The surface this binder covers is built mostly from strands and their adjoining loops, with a small contribution from a helix. It mixes histidines, asparagines and lysines with aromatic and aliphatic side chains. It belongs to the FKBP-type PPIase domain of trigger factor from Chlorobaculum parvum, and the binder is a nanobody.

Target sequence: GDTLIGDVTKLDADGNAVENGKNENHHFNLEYLPADNPFRMALEGRKAGDSVEVNVEPKEEGGEAIRYRVDVKEVKRLELP

Starting nanobody: QLQLVESGGGLVQAGGSLRLSCTASGSTESMGWFRQGPGKEREFVAVIYEFIDTTYYVDSVKGRFTISRDNAKNTLYLQMNSLKSEDTAVYYCAAVSRSDPSRFYWGKGTRVTVSS

Predicted starting complex, target first:
Amino acid sequence: GDTLIGDVTKLDADGNAVENGKNENHHFNLEYLPADNPFRMALEGRKAGDSVEVNVEPKEEGGEAIRYRVDVKEVKRLELP
Amino acid sequence: QLQLVESGGGLVQAGGSLRLSCTASGSTESMGWFRQGPGKEREFVAVIYEFIDTTYYVDSVKGRFTISRDNAKNTLYLQMNSLKSEDTAVYYCAAVSRSDPSRFYWGKGTRVTVSS
Repeated sequence: GDTLIGDVTKLDADGNAVENGKNENHHFNLEYLPADNPFRMALEGRKAGDSVEVNVEPKEEGGEAIRYRVDVKEVKRLELP
Repeated sequence: QLQLVESGGGLVQAGGSLRLSCTASGSTESMGWFRQGPGKEREFVAVIYEFIDTTYYVDSVKGRFTISRDNAKNTLYLQMNSLKSEDTAVYYCAAVSRSDPSRFYWGKGTRVTVSS
């Protein structure tokens, strides 16, 4: 399985970064996410330099989806012990 | 070296509840729970990503299990409600270390037995 490292930015309705909404060098262990996980679906197969938008559906009906942009910086093969 | 210590397992009757805890000895990027039932392979249960304010669960536990984290205590929790006999397993805490993100760390596990 691969570990993807990227900068994650929360976006407002206009597609701009929200205040304090960036997490640099976030690590995704894609193999250990369910197949229907929005980050797994969006990031599987991506490479360094890609920029991908991920929409996370609200937990409650009537809530708003949370939009993220992931700027992929590195993809490493993760070998489990 | 990151160490993960689970607790909270035990014997519980079907329909009951348990809360598992996992305390990490250092900084982590992400934390989650896996389980291994009798004669089965280790399977994913739940994960929490704090920055993206997102949790994910295997389908069989959705609506029954809740993953959470107390950052001040560096502790991950799994609240397990409406337990079923098929939830019987050794539950393992897992984490990606902030200082060595290429490594995936496991706890020693805590046993949960659900009796009918």

All structures and binding outcomes here come from computation, not experiment. Each round edits the template, meaning the best design so far. Residues are numbered sequentially along each chain, not by an antibody scheme.

## Round 1: Tyr56His

If Tyr56His goes ahead, predicted binding is just as poor as the template's. Neither design settles into a reliable pose, so there are no contacts to compare, and Tyr56 stays.

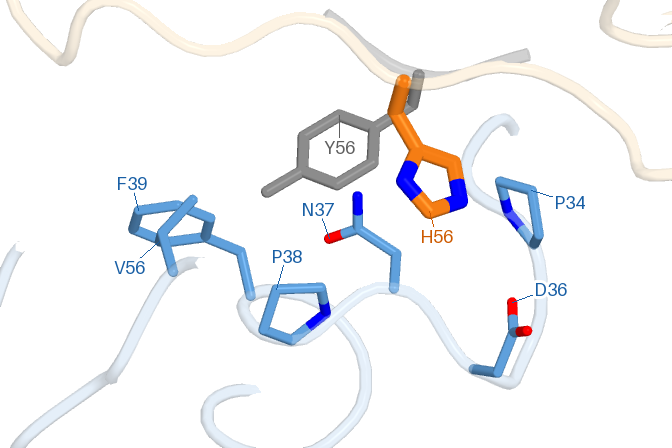
Tyr56His, with the old side chain gray, the new one orange, and target residues including Pro34, Asn37 and Phe39 blue. These views use one predicted model apiece and draw its polar contacts as dashes; a bond that most other predictions lack is treated as absent in the text.

## Round 2: Phe104Met

With Phe104Met, predicted binding stays roughly put. The binder's placement remains uncertain, so this says little about the position. The template is unchanged.

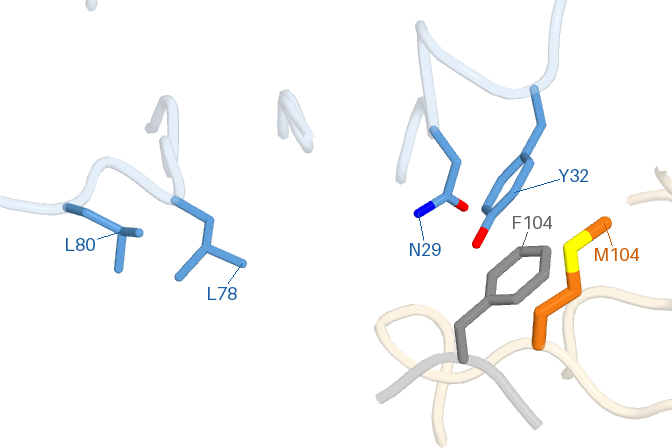
Phe104Met beside target Asn29, Tyr32, Leu78 and Leu80.

## Round 3: Asp53Phe and Pro101Asp

Binding with Asp53Phe and Pro101Asp is predicted to improve slightly. A credible pose now emerges, yet Phe53 only grazes target Lys10, and Asp101 makes no lasting contact. The contacts do not explain the gain, and neither edit can be credited alone. Both enter the template.

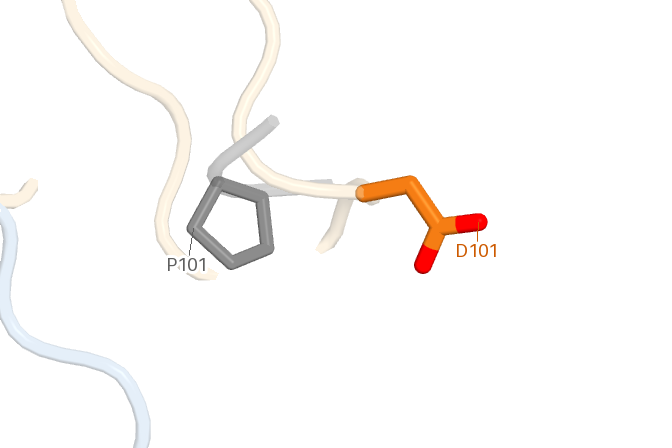
Pro101Asp, with the old binder overlaid on the new pose and no target residue near enough to draw.

## Round 4: Tyr56His

Assuming this template acquires Tyr56His, the modelled complex is less stable. Binder Tyr56 rests against target Tyr32, Leu33 and Pro34, whereas histidine leaves the binder without a dependable pose. Its smaller, more polar ring probably suits this hydrophobic patch less well. Tyr56 stays.

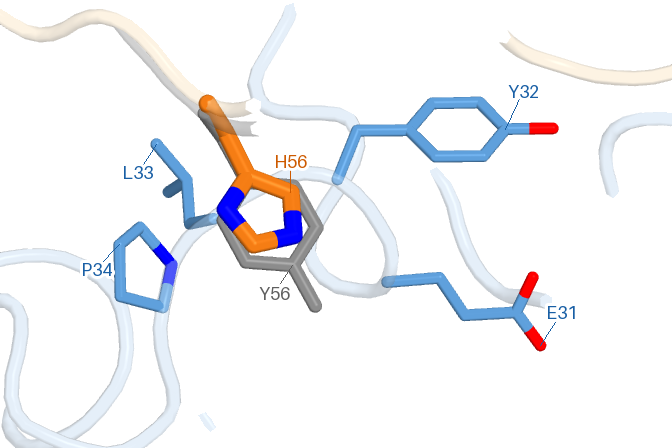
Tyr56His beside target Glu31, Tyr32, Leu33 and Pro34.

## Round 5: Phe104Tyr

When it comes to Phe104Tyr, predicted binding gets far better. Phenylalanine lies against target Asn29 and Leu78. Tyrosine keeps the leucine contact, reaches target Thr3 and His27, and hydrogen-bonds to target Asn29.

Elsewhere, binder Tyr49 gains a hydrogen bond to the backbone of target Tyr32, while binder Glu29 loses one to target His27. The benefit may therefore reflect a resettling of the interface more than any single bond. Tyr104 is carried forward.

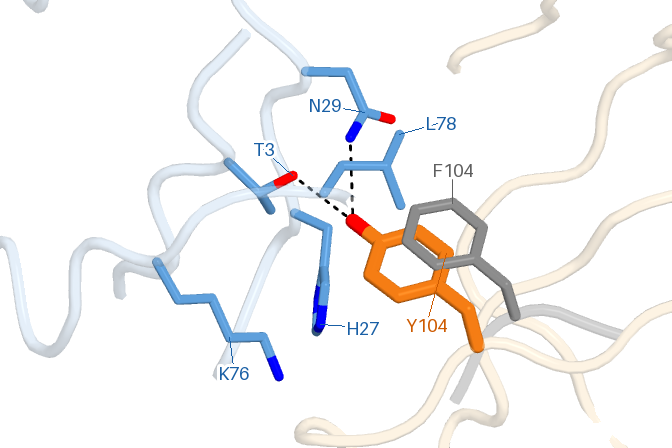
Phe104Tyr among target Thr3, His27, Asn29 and Leu78.

## Round 6: Phe51Tyr

If Phe51Tyr is made, the design about matches the template in predicted binding. Both rings touch target Val8, Asn23 and His26. Tyrosine trades contact with target Lys10 and Lys22 for a hydrogen bond to the backbone of target Gly21, while binder Glu29 loses its hold on target His26 and His27. Gains and losses plausibly cancel, and Phe51 stays.

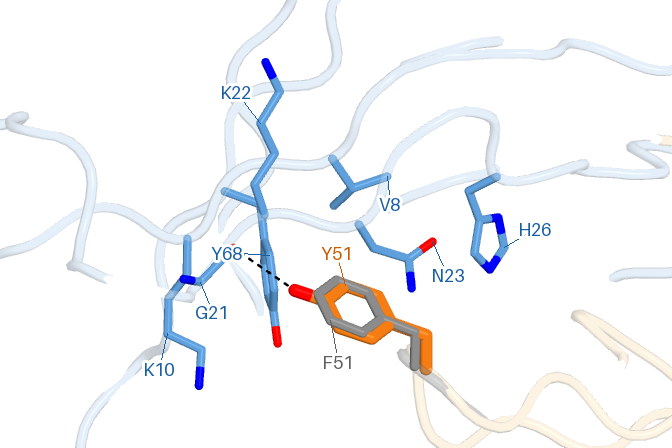
Phe51Tyr near target Val8, Gly21, Asn23 and His26.

## Round 7: Asp101Pro

What Asp101Pro does to predicted binding is leave it about level. Aspartate only brushes target His27 and Lys76. The restored proline sits against target Asn25, and its backbone hydrogen-bonds to target His27. Binder Phe51 and Tyr104 also gain contacts, but binder Glu29 loses hydrogen bonds to target His26 and His27, which may offset them. The template keeps Asp101.

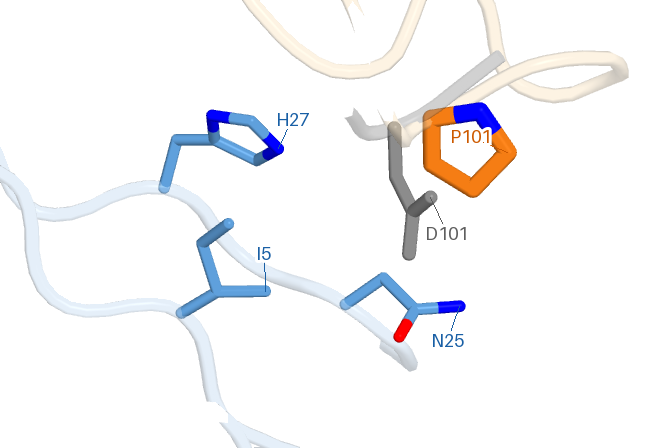
Asp101Pro beside target Ile5, Asn25 and His27.

## Round 8: Ser30Thr, Phe53Asp and Asp101Pro

Modelled binding with Ser30Thr, Phe53Asp and Asp101Pro improves. Where Ser30 has no stable contact, Thr30 hydrogen-bonds to the backbone of target His27. Asp53 gives up a marginal touch on target Lys10, and Pro101 again engages target Asn25 and His27. Binder Glu29 and Arg98 both gain hydrogen bonds to target Asn23.

Proline alone makes little difference in round 7, so the gain seems to need at least one of its companions. All three enter the template.

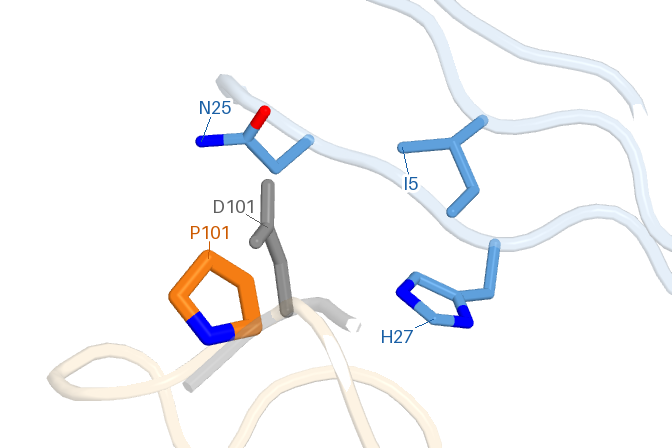
Asp101Pro, one of this round's edits, with target Ile5, Asn25 and His27.

## Round 9: Glu29Asn

Assuming the binder takes on Glu29Asn, the complex is expected to be more stable. Glutamate hydrogen-bonds to target Asn23, His26 and the His27 backbone. Asparagine keeps the first of these and adds a bond to the backbone of target Glu24, while binder Arg98 lets go of target Asn23.

A shorter, neutral amide, able both to donate and to accept hydrogen bonds, may fit this loop better despite the lost contacts. The edit is kept.

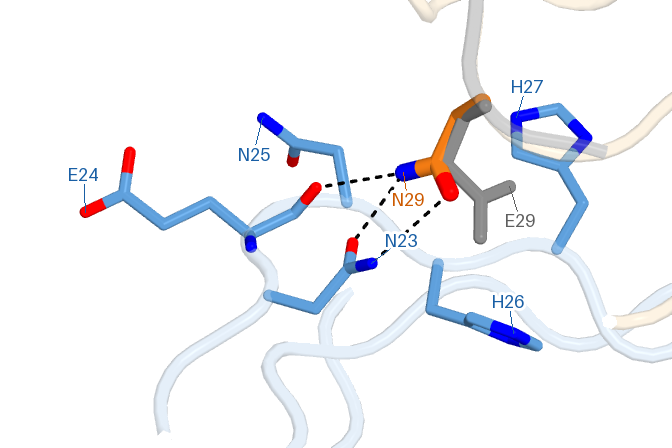
Glu29Asn alongside the target stretch from Asn23 to His27.

## Round 10: Thr30His and Val47Leu

As for Thr30His with Val47Leu, computed binding gets far worse. His30 leans on target His27 but lacks threonine's bond to its backbone. Leu47 presses against target Asn29 and Tyr32, which valine hardly reaches.

Although contacts appear elsewhere, binder Tyr49 loses its bond to the target Tyr32 backbone and its contact with target Leu33, and binder Ile52 leaves target Phe28. Added bulk may displace these neighbours, though the blame cannot be divided between the edits. Both are dropped.

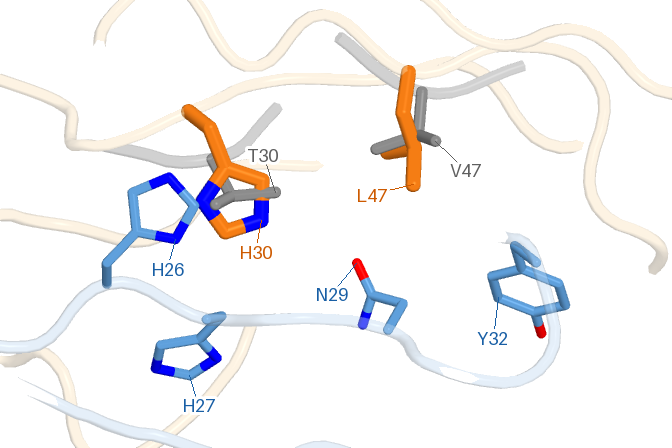
Thr30His and Val47Leu with target His26, His27, Asn29 and Tyr32.

## Round 11: Thr54Leu

If Thr54Leu goes ahead, predicted affinity is about equal to the template's. Threonine skims target Leu33 and Asn37, while leucine makes fuller contact with that Leu33. Binder Asp53 and Arg98 also gain hydrogen bonds. These additions bring no clear benefit, perhaps because the position is peripheral. Thr54 stays.

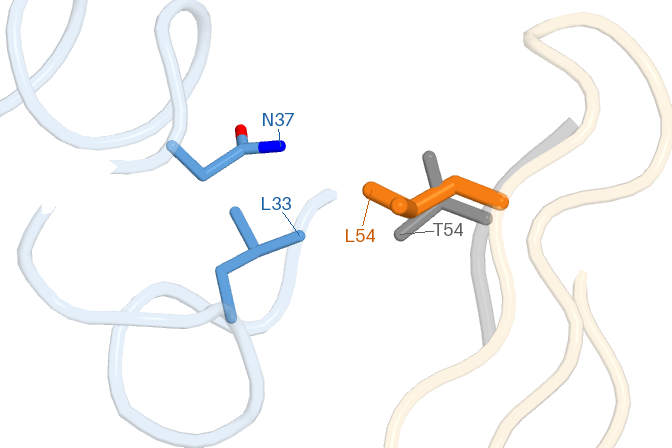
Thr54Leu beside target Leu33 and Asn37.

## Round 12: Ile52Phe

With Ile52Phe, predicted binding goes down sharply. Isoleucine nestles against target Phe28 and Phe39, and phenylalanine additionally reaches target Val8, His26 and Tyr68. Other new contacts form too, but binder Thr30 loses its hydrogen bond to the target His27 backbone, and binder Tyr49 loses bonds to target Asn29 and Tyr32. The larger ring probably wedges these polar partners out of alignment. Ile52 stays.

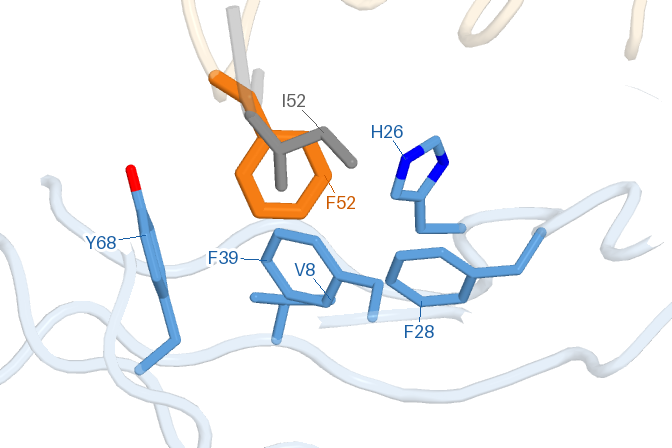
Ile52Phe among target Val8, His26, Phe28, Phe39 and Tyr68.

## Round 13: Tyr56Phe

Binding with Tyr56Phe is predicted to hold. Both rings cover target Tyr32, Leu33 and Pro34. Together with round 4, this suggests that the six-membered ring matters and its hydroxyl is dispensable. The template keeps Tyr56.

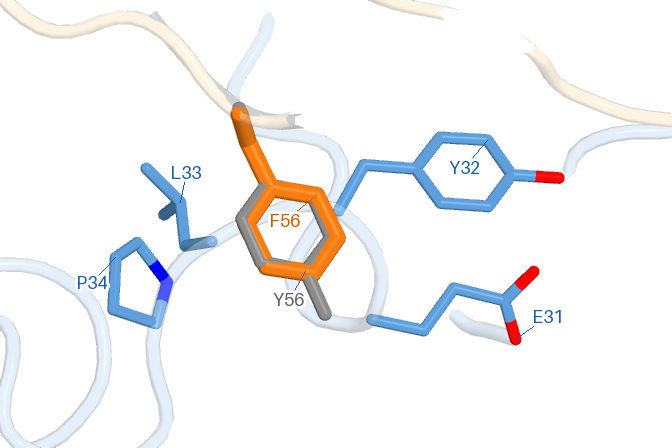
Tyr56Phe beside target Glu31, Tyr32, Leu33 and Pro34.

## Round 14: Tyr104Met

Assuming the binder acquires Tyr104Met, the modelled complex is about as stable as before. Methionine retains contact with target Leu78 but not His27, and target Asn29 loses hydrogen bonds from binder positions 104 and 49. New contacts from binder Asn29, Asp53 and Arg98 may compensate. Tyrosine's hydrogen bond thus appears inessential in this template, but with nothing gained, Tyr104 stays.

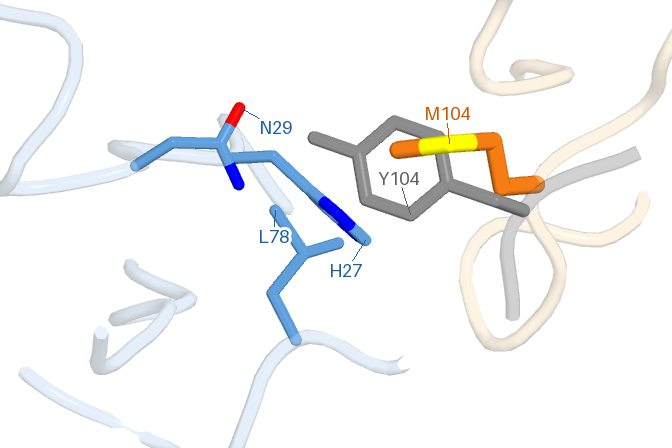
Tyr104Met beside target His27, Asn29 and Leu78.

## Round 15: Tyr49His and Val96Tyr

When it comes to Tyr49His with Val96Tyr, predicted binding gets much worse. His49 touches target Phe28, Asn29 and Leu33, but lacks tyrosine's hydrogen bonds to target Asn29 and Tyr32. Tyr96 keeps valine's contact with target His27 and adds bonds to target Thr3 and Asn29.

Meanwhile, binder Asn29 loses its bond to target Asn23, and binder Asp53 its salt bridge with target Lys59. Losing the Tyr49 network is a plausible cause, but so is crowding by Tyr96. Neither edit is kept.

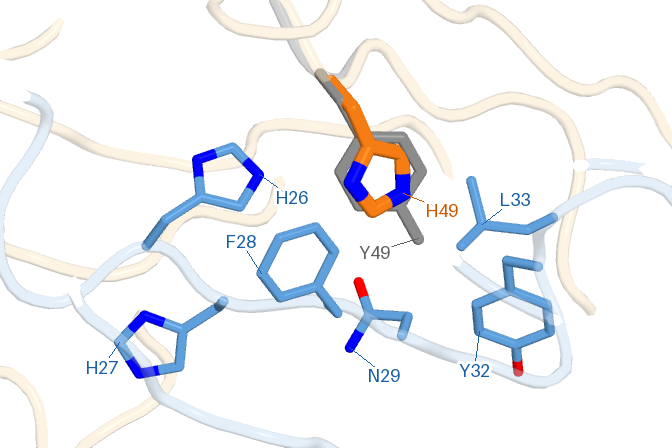
Tyr49His near target His26, Phe28, Asn29, Tyr32 and Leu33.

## What this target wants

The best design is the template from round 9, predicted to bind far better than the start. It carries Glu29Asn, Ser30Thr and Phe104Tyr, with positions 53 and 101 back at their original residues.

Final nanobody: QLQLVESGGGLVQAGGSLRLSCTASGSTNTMGWFRQGPGKEREFVAVIYEFIDTTYYVDSVKGRFTISRDNAKNTLYLQMNSLKSEDTAVYYCAAVSRSDPSRYYWGKGTRVTVSS

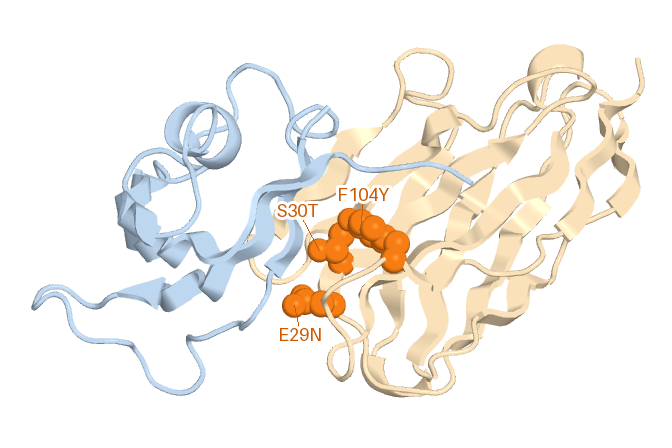
The final complex, with the target pale blue, the binder pale orange and side chains that differ from the start as orange spheres.

Along the target stretch from Asn23 to His27, the predictions favor compact, neutral hydrogen-bonding residues, namely binder Asn29 and Thr30, with Val96 and Pro101 alongside. Binder Tyr49 bonds to target Asn29 and Tyr32, while binder Asp53 pairs with target Lys59.

For hydrophobic contact, they favor isoleucine at binder position 52, against target Phe28 and Phe39, and accept phenylalanine or tyrosine at 51 and 56. Tyrosine at 104 covers target Leu78, as methionine also can in the final template. Binder Phe34, Phe44 and Trp106, never edited, cover target Tyr32, Leu80 and Pro81 between them.

The predictions disfavor histidine at 56, phenylalanine at 52, and the pairs Thr30His with Val47Leu and Tyr49His with Val96Tyr. Every large predicted loss combines added bulk at one or more positions with broken hydrogen bonds from binder Tyr49, so avoid gaining contacts at that network's expense.